# Fitting a nanobody to a bacterial phage-related protein

How does a binder grip a surface where greasy and charged groups lie side by side? This site on a bacterial phage-related protein combines helices, a strand and an arginine-rich stretch near the N terminus. A nanobody has to cover the nonpolar parts without cutting charged groups off from water. Everything said here about structure and binding comes from computation, and none of it has been measured.

Target sequence: MPRARRPLVWISRSKKVFDRFPDEVQVAMGRALVLVQEGAREIPSAKPLAQGILKGLGVVELIEDFDGDTYRTVYTAKIGSVVAILHAFKKKSTSGIATPQHEIRLIRDRYRAAVRLYSDKANRHRR

Starting nanobody: QVQLVESGGGVVQTGDSLMLSCTVSGHTVSRLSTGWFRQTPRKQREFVAAINLVLNIIIYGNSVKGRFTVSRDNAKNMVYLRMNSLKPEDTAVYFCAVDRGIVGFLQYPEDVDYWGQGTQVTVSS

Co-folded model of the target and the binder:
């Protein structure tokens, strides 16, 4: 594992939503995000998110079930030198497995914002 | 609301040790990422150290690694910075810093939700 951790940056309201997840969910996802920062090959609870307009973008979701609900945190490690957290949301267990289309579009929009802020030629601004 | 009050700054000599304290109110430190930054005139705040025991994360800035130790006392809701082998280059205002999320990677000033007022540390040659 590399000794340095890649910076982790939260896009838009993603941190505010994540901070409202149950503590157990935050801890489990936080431990996974540390592994992502360190470049680990296996990330617990991680699944590529290649649904629709996100196909090919290198977007990944962390998934945790807790108390009848499913929590998801969406990130990418393919923008510049950061791990960008694009979105966080709760999904009721009765809604099925697929990520709702409005979340997919929001993730794509935030991916674009992250590229503008954190691509290699924008890195000196760190936003 | 989270409030941070630093103490323990002062004037010391090269090679001395000093311990800074930060009293945190309005939230429990066991659920926070907490840490320390420092600032000299005309420079941006520099990361010194951060701790989040929920995630077993302790990180030090390169210039202080091996000399400084960050710790906390959950019962007193306090965060500490023990500074050993102090050098004139360590002279700065030291700020306690908090990220309210239990998954805070408090490495940049932009990550900080709350700052303390700062305490001056001056290391004489």
């Amino acid at each position: 594992m590399p000794r340095a951790r890649r910076p982790l940056v939260w896009i838009s309201r993603s941190k505010k939503v994540f901070d409202r997840f149950p503590d157990e969910v935050q801890v489990a996802m936080g431990r996974a995000l540390v592994l992502v920062q360190e470049g680990a090959r296996e990330i617990p609870s991680a699944k590529p998110l290649a649904q629709g307009i996100l196909k090919g973008l290198g977007v990944v979701e962390l998934i945790e079930d807790f108390d009848g609900d499913t929590y998801r945190t969406v990130y990418t490690a393919k923008i510049g030198s950061v791990v960008a957290i694009l979105h966080a949301f709760k999904k009721k267990s009765t809604s099925g497995i697929a990520t709702p289309q409005h979340e997919i579009r929001l993730i794509r929009d935030r991916y674009r914002a992250a590229v503008r802020l954190y691509s290699d030629k924008a890195n000196r601004h760190r936003r | 609301q989270v409030q941070l009050v630093e103490s323990g700054g002062g004037v010391v000599q090269t090679g001395d040790s000093l311990m800074l304290s930060c009293t945190v109110s309005g939230h429990t430190v066991s659920r926070l990422s907490t840490g320390w930054f420092r600032q000299t005139p005309r420079k941006q705040r520099e990361f010194v150290a951060a701790i989040n025991l929920v995630l077993n994360i302790i990180i030090y800035g390169n210039s202080v690694k091996g000399r400084f130790t960050v710790s906390r006392d959950n019962a007193k809701n306090m965060v500490y910075l023990r500074m050993n082998s102090l050098k004139p280059e360590d002279t700065a205002v030291y700020f306690c810093a908090v990220d309210r999320g239990i998954v805070g990677f408090l490495q940049y000033p932009e990550d900080v939700d709350y700052w303390g007022q700062g305490t001056q540390v001056t290391v004489s040659s």

Residues are numbered sequentially along each chain, without an antibody numbering scheme. Each design edits the template, meaning the best nanobody so far.

In the starting model, the binder's CDR2 lays V54, L55 and I57 against the target's V27, G30 and V34, respectively. CDR3 brings I102, V103 and F105 to the same helical face, with F105 also reaching the target's L8. Salt bridges join binder R31 to target D23 and binder D99 to target K15.

## CDR2 and CDR3 along the helical face

Q: What does L55R/G101Y do, with large side chains entering both CDR2 and CDR3?

A: It is expected to hurt binding. In the template, binder L55 rests on target G30, while binder G101 only grazes target K15 and D19. The variant cannot be placed with confidence, so its new contacts are unknown. Arginine may be repelled by the nearby target R31, or tyrosine may crowd the loop, but the pair cannot separate these possibilities.

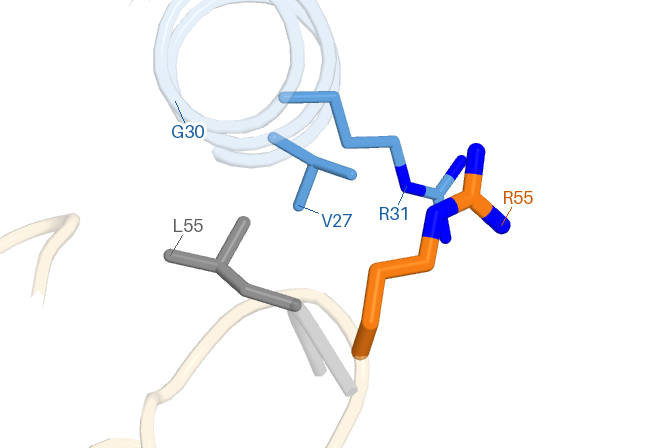
L55R is laid onto the template's pose near target V27, G30 and R31, with the old side chain in gray, the new one in orange and target residues in blue. Dashes in these pictures mark polar contacts in a single prediction; the text goes by what most predictions agree on, which may be fewer bonds.

Q: What if two side chains shrink, as in L55G/I102V?

A: This too is predicted to hurt, and no reliable pose emerges. Target G30 has no side chain, leaving a patch of helix that the binder's leucine can cover and a glycine cannot. Binder I102, which lies against target D23 and Q26, loses a carbon as well. Reduced packing is a plausible cause at either position.

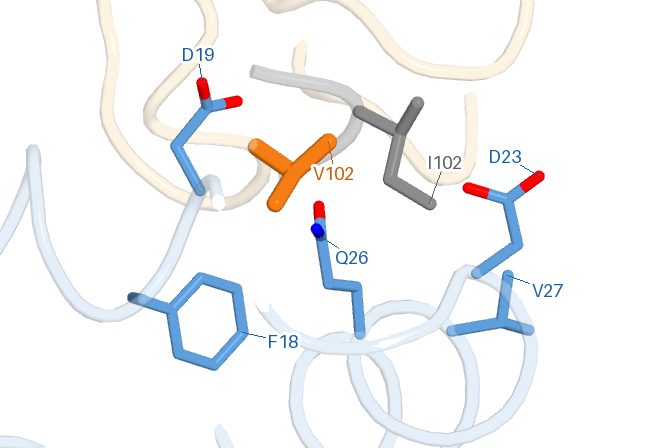
I102V is shown with target F18, D19, D23, Q26 and V27.

Q: Can the same positions take charges, with L55E/I102K?

A: The pair is expected to hurt. On paper, glutamate could meet target R31 and lysine could meet target D23, but the model finds no dependable arrangement. The original residues pack on target G30 and on D23 and Q26, and a nearby opposite charge may not repay the loss of that nonpolar cover. The starting nanobody remains the template.

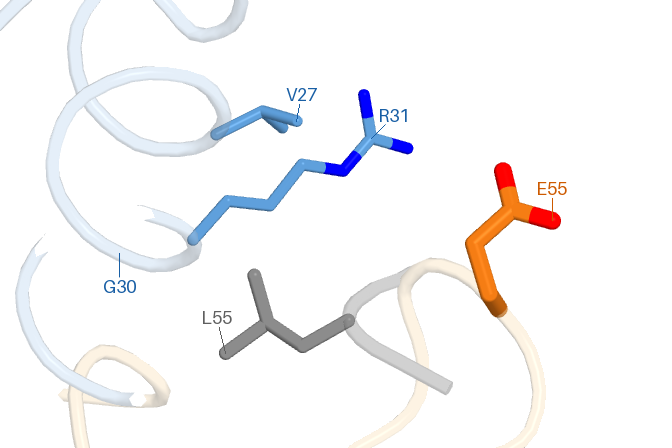
L55E is laid onto the template's pose beside target V27, G30 and R31.

## CDR3 between the strand and the charged residues

Q: How does Y108L fare, trading a CDR3 ring for a branched side chain?

A: It is expected to help, and it enters the template. The tyrosine only brushes target P7, and the leucine makes similarly light contact with target L8 and V9. Elsewhere, binder L55 gains packing against target R31. Such light touches explain little, though the smaller residue may let the nanobody settle differently.

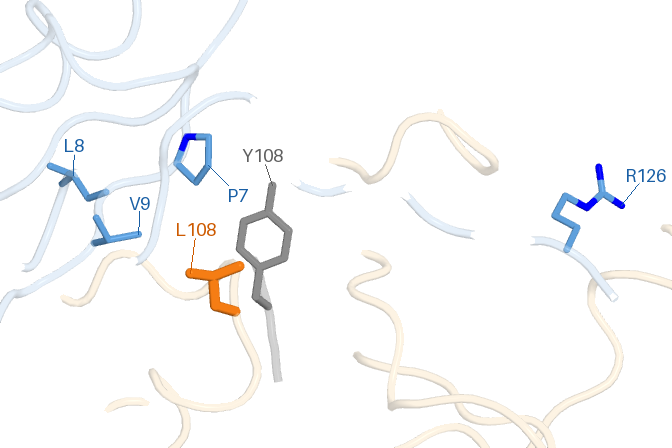
Y108L is shown with target P7, L8, V9 and R126.

Q: Is there room for a hydroxyl group in CDR3, with G101S?

A: The edit is predicted to hurt, so glycine stays. Serine forms a hydrogen bond to target D19, where glycine hardly made contact, so the contacts alone do not explain the result. The loop may need glycine's backbone freedom, and an exposed hydrogen bond often gains little over bonding to water.

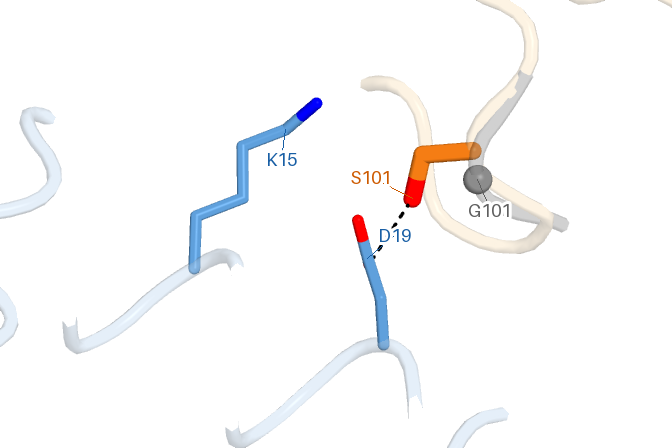
G101S is shown beside target K15 and D19.

Q: What follows from D99N/I102L, which removes a charge and moves a branch point in CDR3?

A: Together they are expected to help, and both are carried forward. N99 gives up the salt bridge to target K15 and has no lasting target contact. L102 keeps the packing on target D23 and Q26 and adds V27. Binder V54 picks up target G30 as binder L55 leaves it.

Leucine may fit the helix better. Neutralizing D99 may also ease repulsion, since it starts out close to target D19. Neither edit can take the credit alone.

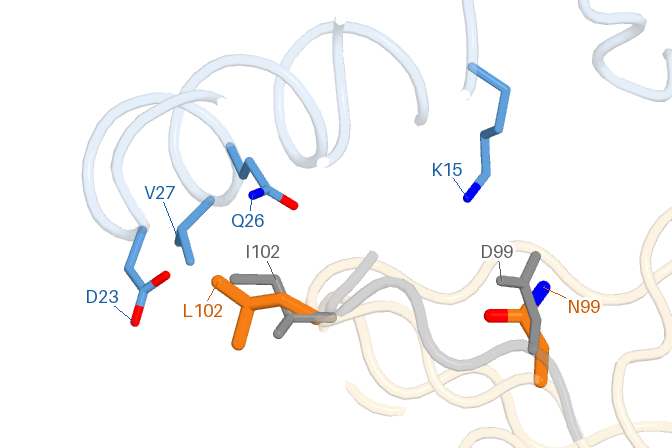
I102L and D99N are shown with target K15, D23, Q26 and V27.

Q: What about F105M/L108T, further along CDR3?

A: These edits are expected to hurt badly. Binder F105 spans target L8, G30, L33, V34 and Q37, whereas methionine only skims R5, L8 and Q37. Binder L108, by now packed on target P7, becomes a threonine with no steady partner.

Binder V54 shifts from target G30 to V27 and regains a backbone hydrogen bond to target R31, and binder R31 recovers its salt bridge to target D23. These gains do not compensate. Losing the broad ring is a likely cause, although the threonine may contribute.

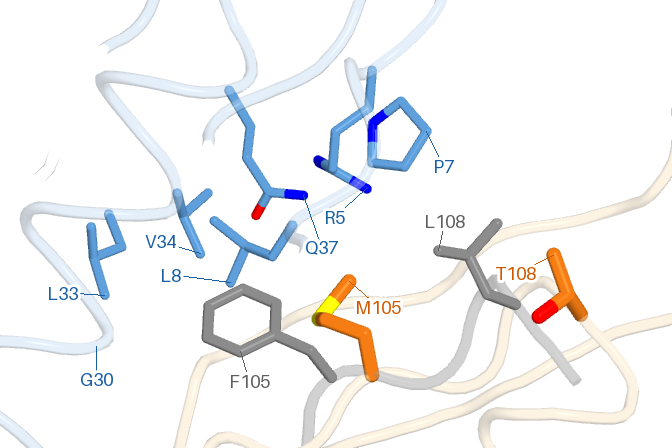
F105M and L108T are shown with target R5, P7, L8, G30, L33, V34 and Q37.

Q: Does one extra carbon in CDR3 matter, as in V103I?

A: It is predicted to hurt, and valine is retained. Both residues pack on target F18, Q26 and G30, so the contacts offer no direct explanation. Valine may already fill the available space.

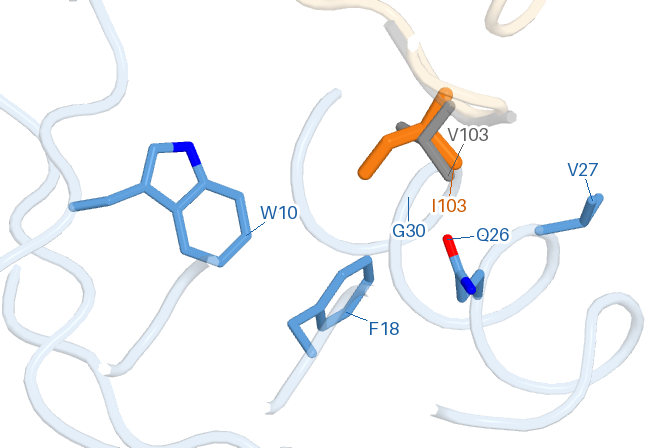
V103I is shown with target W10, F18, Q26, V27 and G30.

Q: And R100K, which exchanges one positive CDR3 residue for another?

A: Predicted binding is essentially unchanged. Neither side chain holds a steady contact with the target and the charge is preserved, which fits the neutral result. The template keeps R100.

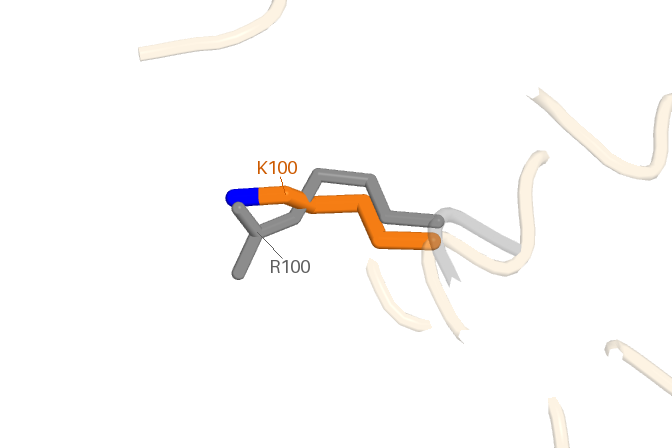
R100K is shown with no target residue close enough to be drawn.

## The packing residues of CDR2 and CDR3

Q: What happens with I59K/F105H, placing lysine in CDR2 and histidine in CDR3?

A: The pair is expected to hurt severely, and it leaves no trustworthy pose. Binder I59 packs on target R5, so lysine would bring like charges together. Histidine keeps a ring at 105, but a smaller, more polar one for covering target L8, L33 and V34. Either edit could be responsible.

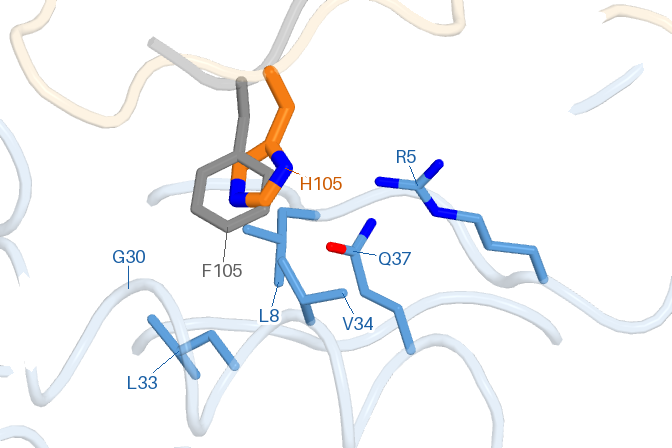
F105H is shown with target R5, L8, G30, L33, V34 and Q37.

Q: How does a small polar residue do in CDR3, with L102S?

A: Serine is expected to hurt a great deal. Leucine lies across target D23, Q26 and V27, and without it the complex cannot be modelled confidently. This single edit suggests that the position needs nonpolar bulk. Even polar target residues have carbon atoms to pack against.

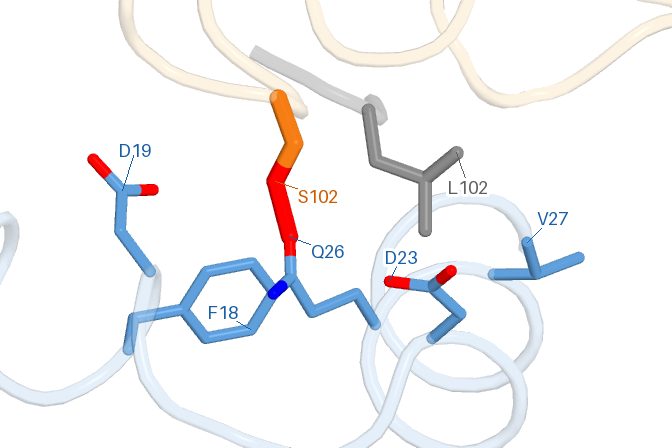
L102S is shown with target F18, D19, D23, Q26 and V27.

Q: Can CDR2 accept a negative charge through V54D?

A: The edit is predicted to hurt heavily, again without a reliable pose. Binder V54 sits against target G30, R31 and V34. Aspartate might seem a natural partner for that arginine, but it would probably have to shed water beside a largely nonpolar surface. The template is unchanged.

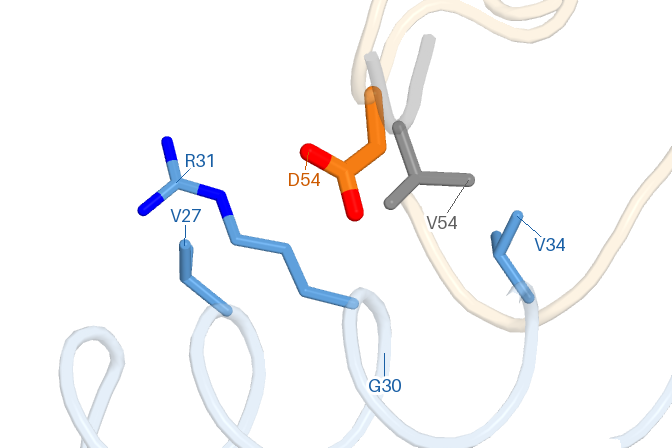
V54D is laid onto the template's pose near target V27, G30, R31 and V34.

## The loop margins and the reach of CDR3

Q: What comes of V29I/L53Q, in CDR1 and CDR2?

A: The pair is expected to help and joins the template. Neither position contacts the target steadily, before or after. Elsewhere, binder Q107 gains a hydrogen bond to target Q37 and binder L55 returns to target G30, while binder V54 loses G30 and binder L102 loses target V27. The effect looks indirect, perhaps through loop shape, and cannot be assigned to one edit.

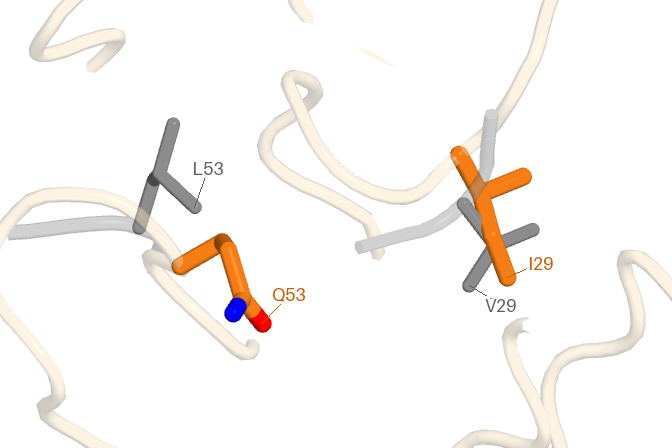
V29I and L53Q are shown with no target residue close enough to be drawn.

Q: Can one polar CDR3 residue stand in for another, as in Q107T?

A: The swap is expected to hurt greatly. Glutamine hydrogen bonds to the backbone of target R5 and to target Q37, and it packs on P7. Threonine maintains none of these contacts. It is probably too short to link the target's N-terminal loop with its helix.

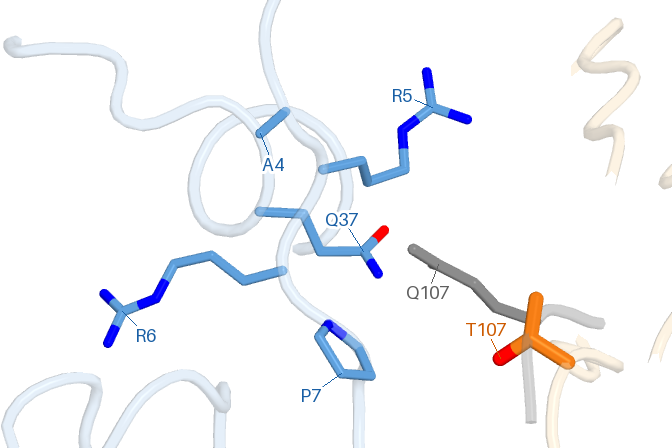
Q107T is shown with target A4, R5, R6, P7 and Q37.

Q: What does L102M do, giving CDR3 an unbranched nonpolar side chain?

A: Methionine is predicted to hurt, so leucine stays. Both pack on target D23 and Q26, leaving the difference unexplained by contacts. Methionine's flexibility may make it costlier to hold in place. Taken with serine, this suggests that shape matters as well as nonpolar bulk.

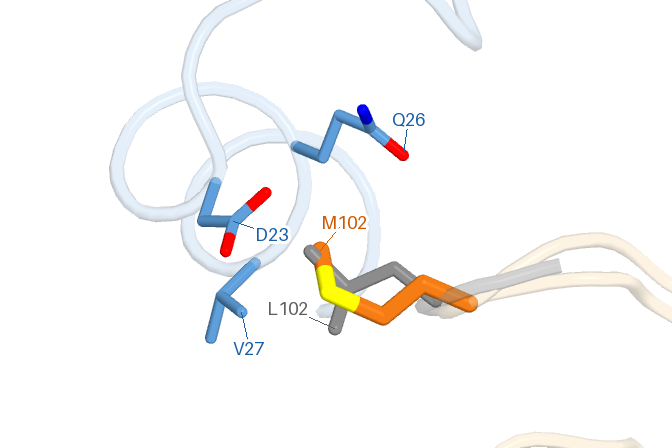
L102M is shown with target D23, Q26 and V27.

## The whole interface

The best design carries V29I/L53Q/D99N/I102L/Y108L. It is predicted to bind far better than the starting nanobody, with a confidently modelled interface.

Final nanobody: QVQLVESGGGVVQTGDSLMLSCTVSGHTISRLSTGWFRQTPRKQREFVAAINQVLNIIIYGNSVKGRFTVSRDNAKNMVYLRMNSLKPEDTAVYFCAVNRGLVGFLQLPEDVDYWGQGTQVTVSS

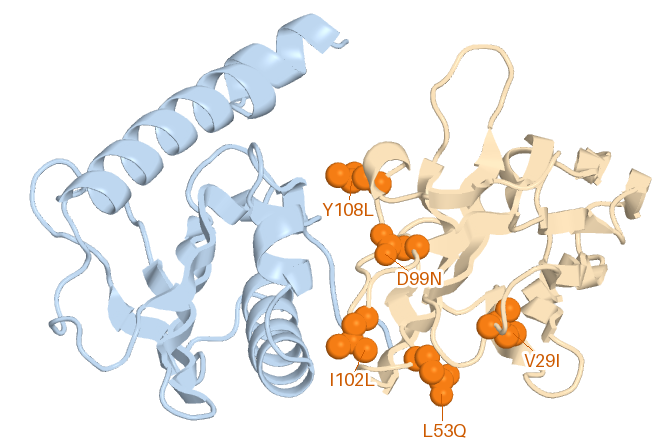
The final complex shows the target in pale blue and the binder in pale orange, with side chains that differ from the start as orange spheres.

The predictions favor closely fitted nonpolar side chains along the target's helical face. Binder L55 covers target G30 and R31, and binder I57 covers V34. In CDR3, leucine suits 102 against target D23 and Q26, and compact valine suits 103 against F18, Q26 and V27. The ring of binder F105 spans target L8, G30, V34 and Q37, although it and L55 are only ever changed alongside other edits.

Toward the target's N terminus, the models favor glutamine at 107, long enough to bond with both the R5 backbone and Q37, and leucine at 108 beside P7. They also prefer glycine to serine at 101. They argue against aspartate at 54, a short side chain at 102 or 107, and extra bulk at 103. The starting salt bridges are absent from the final model, so the predictions give little reason to trade snug packing for a possible charge pair.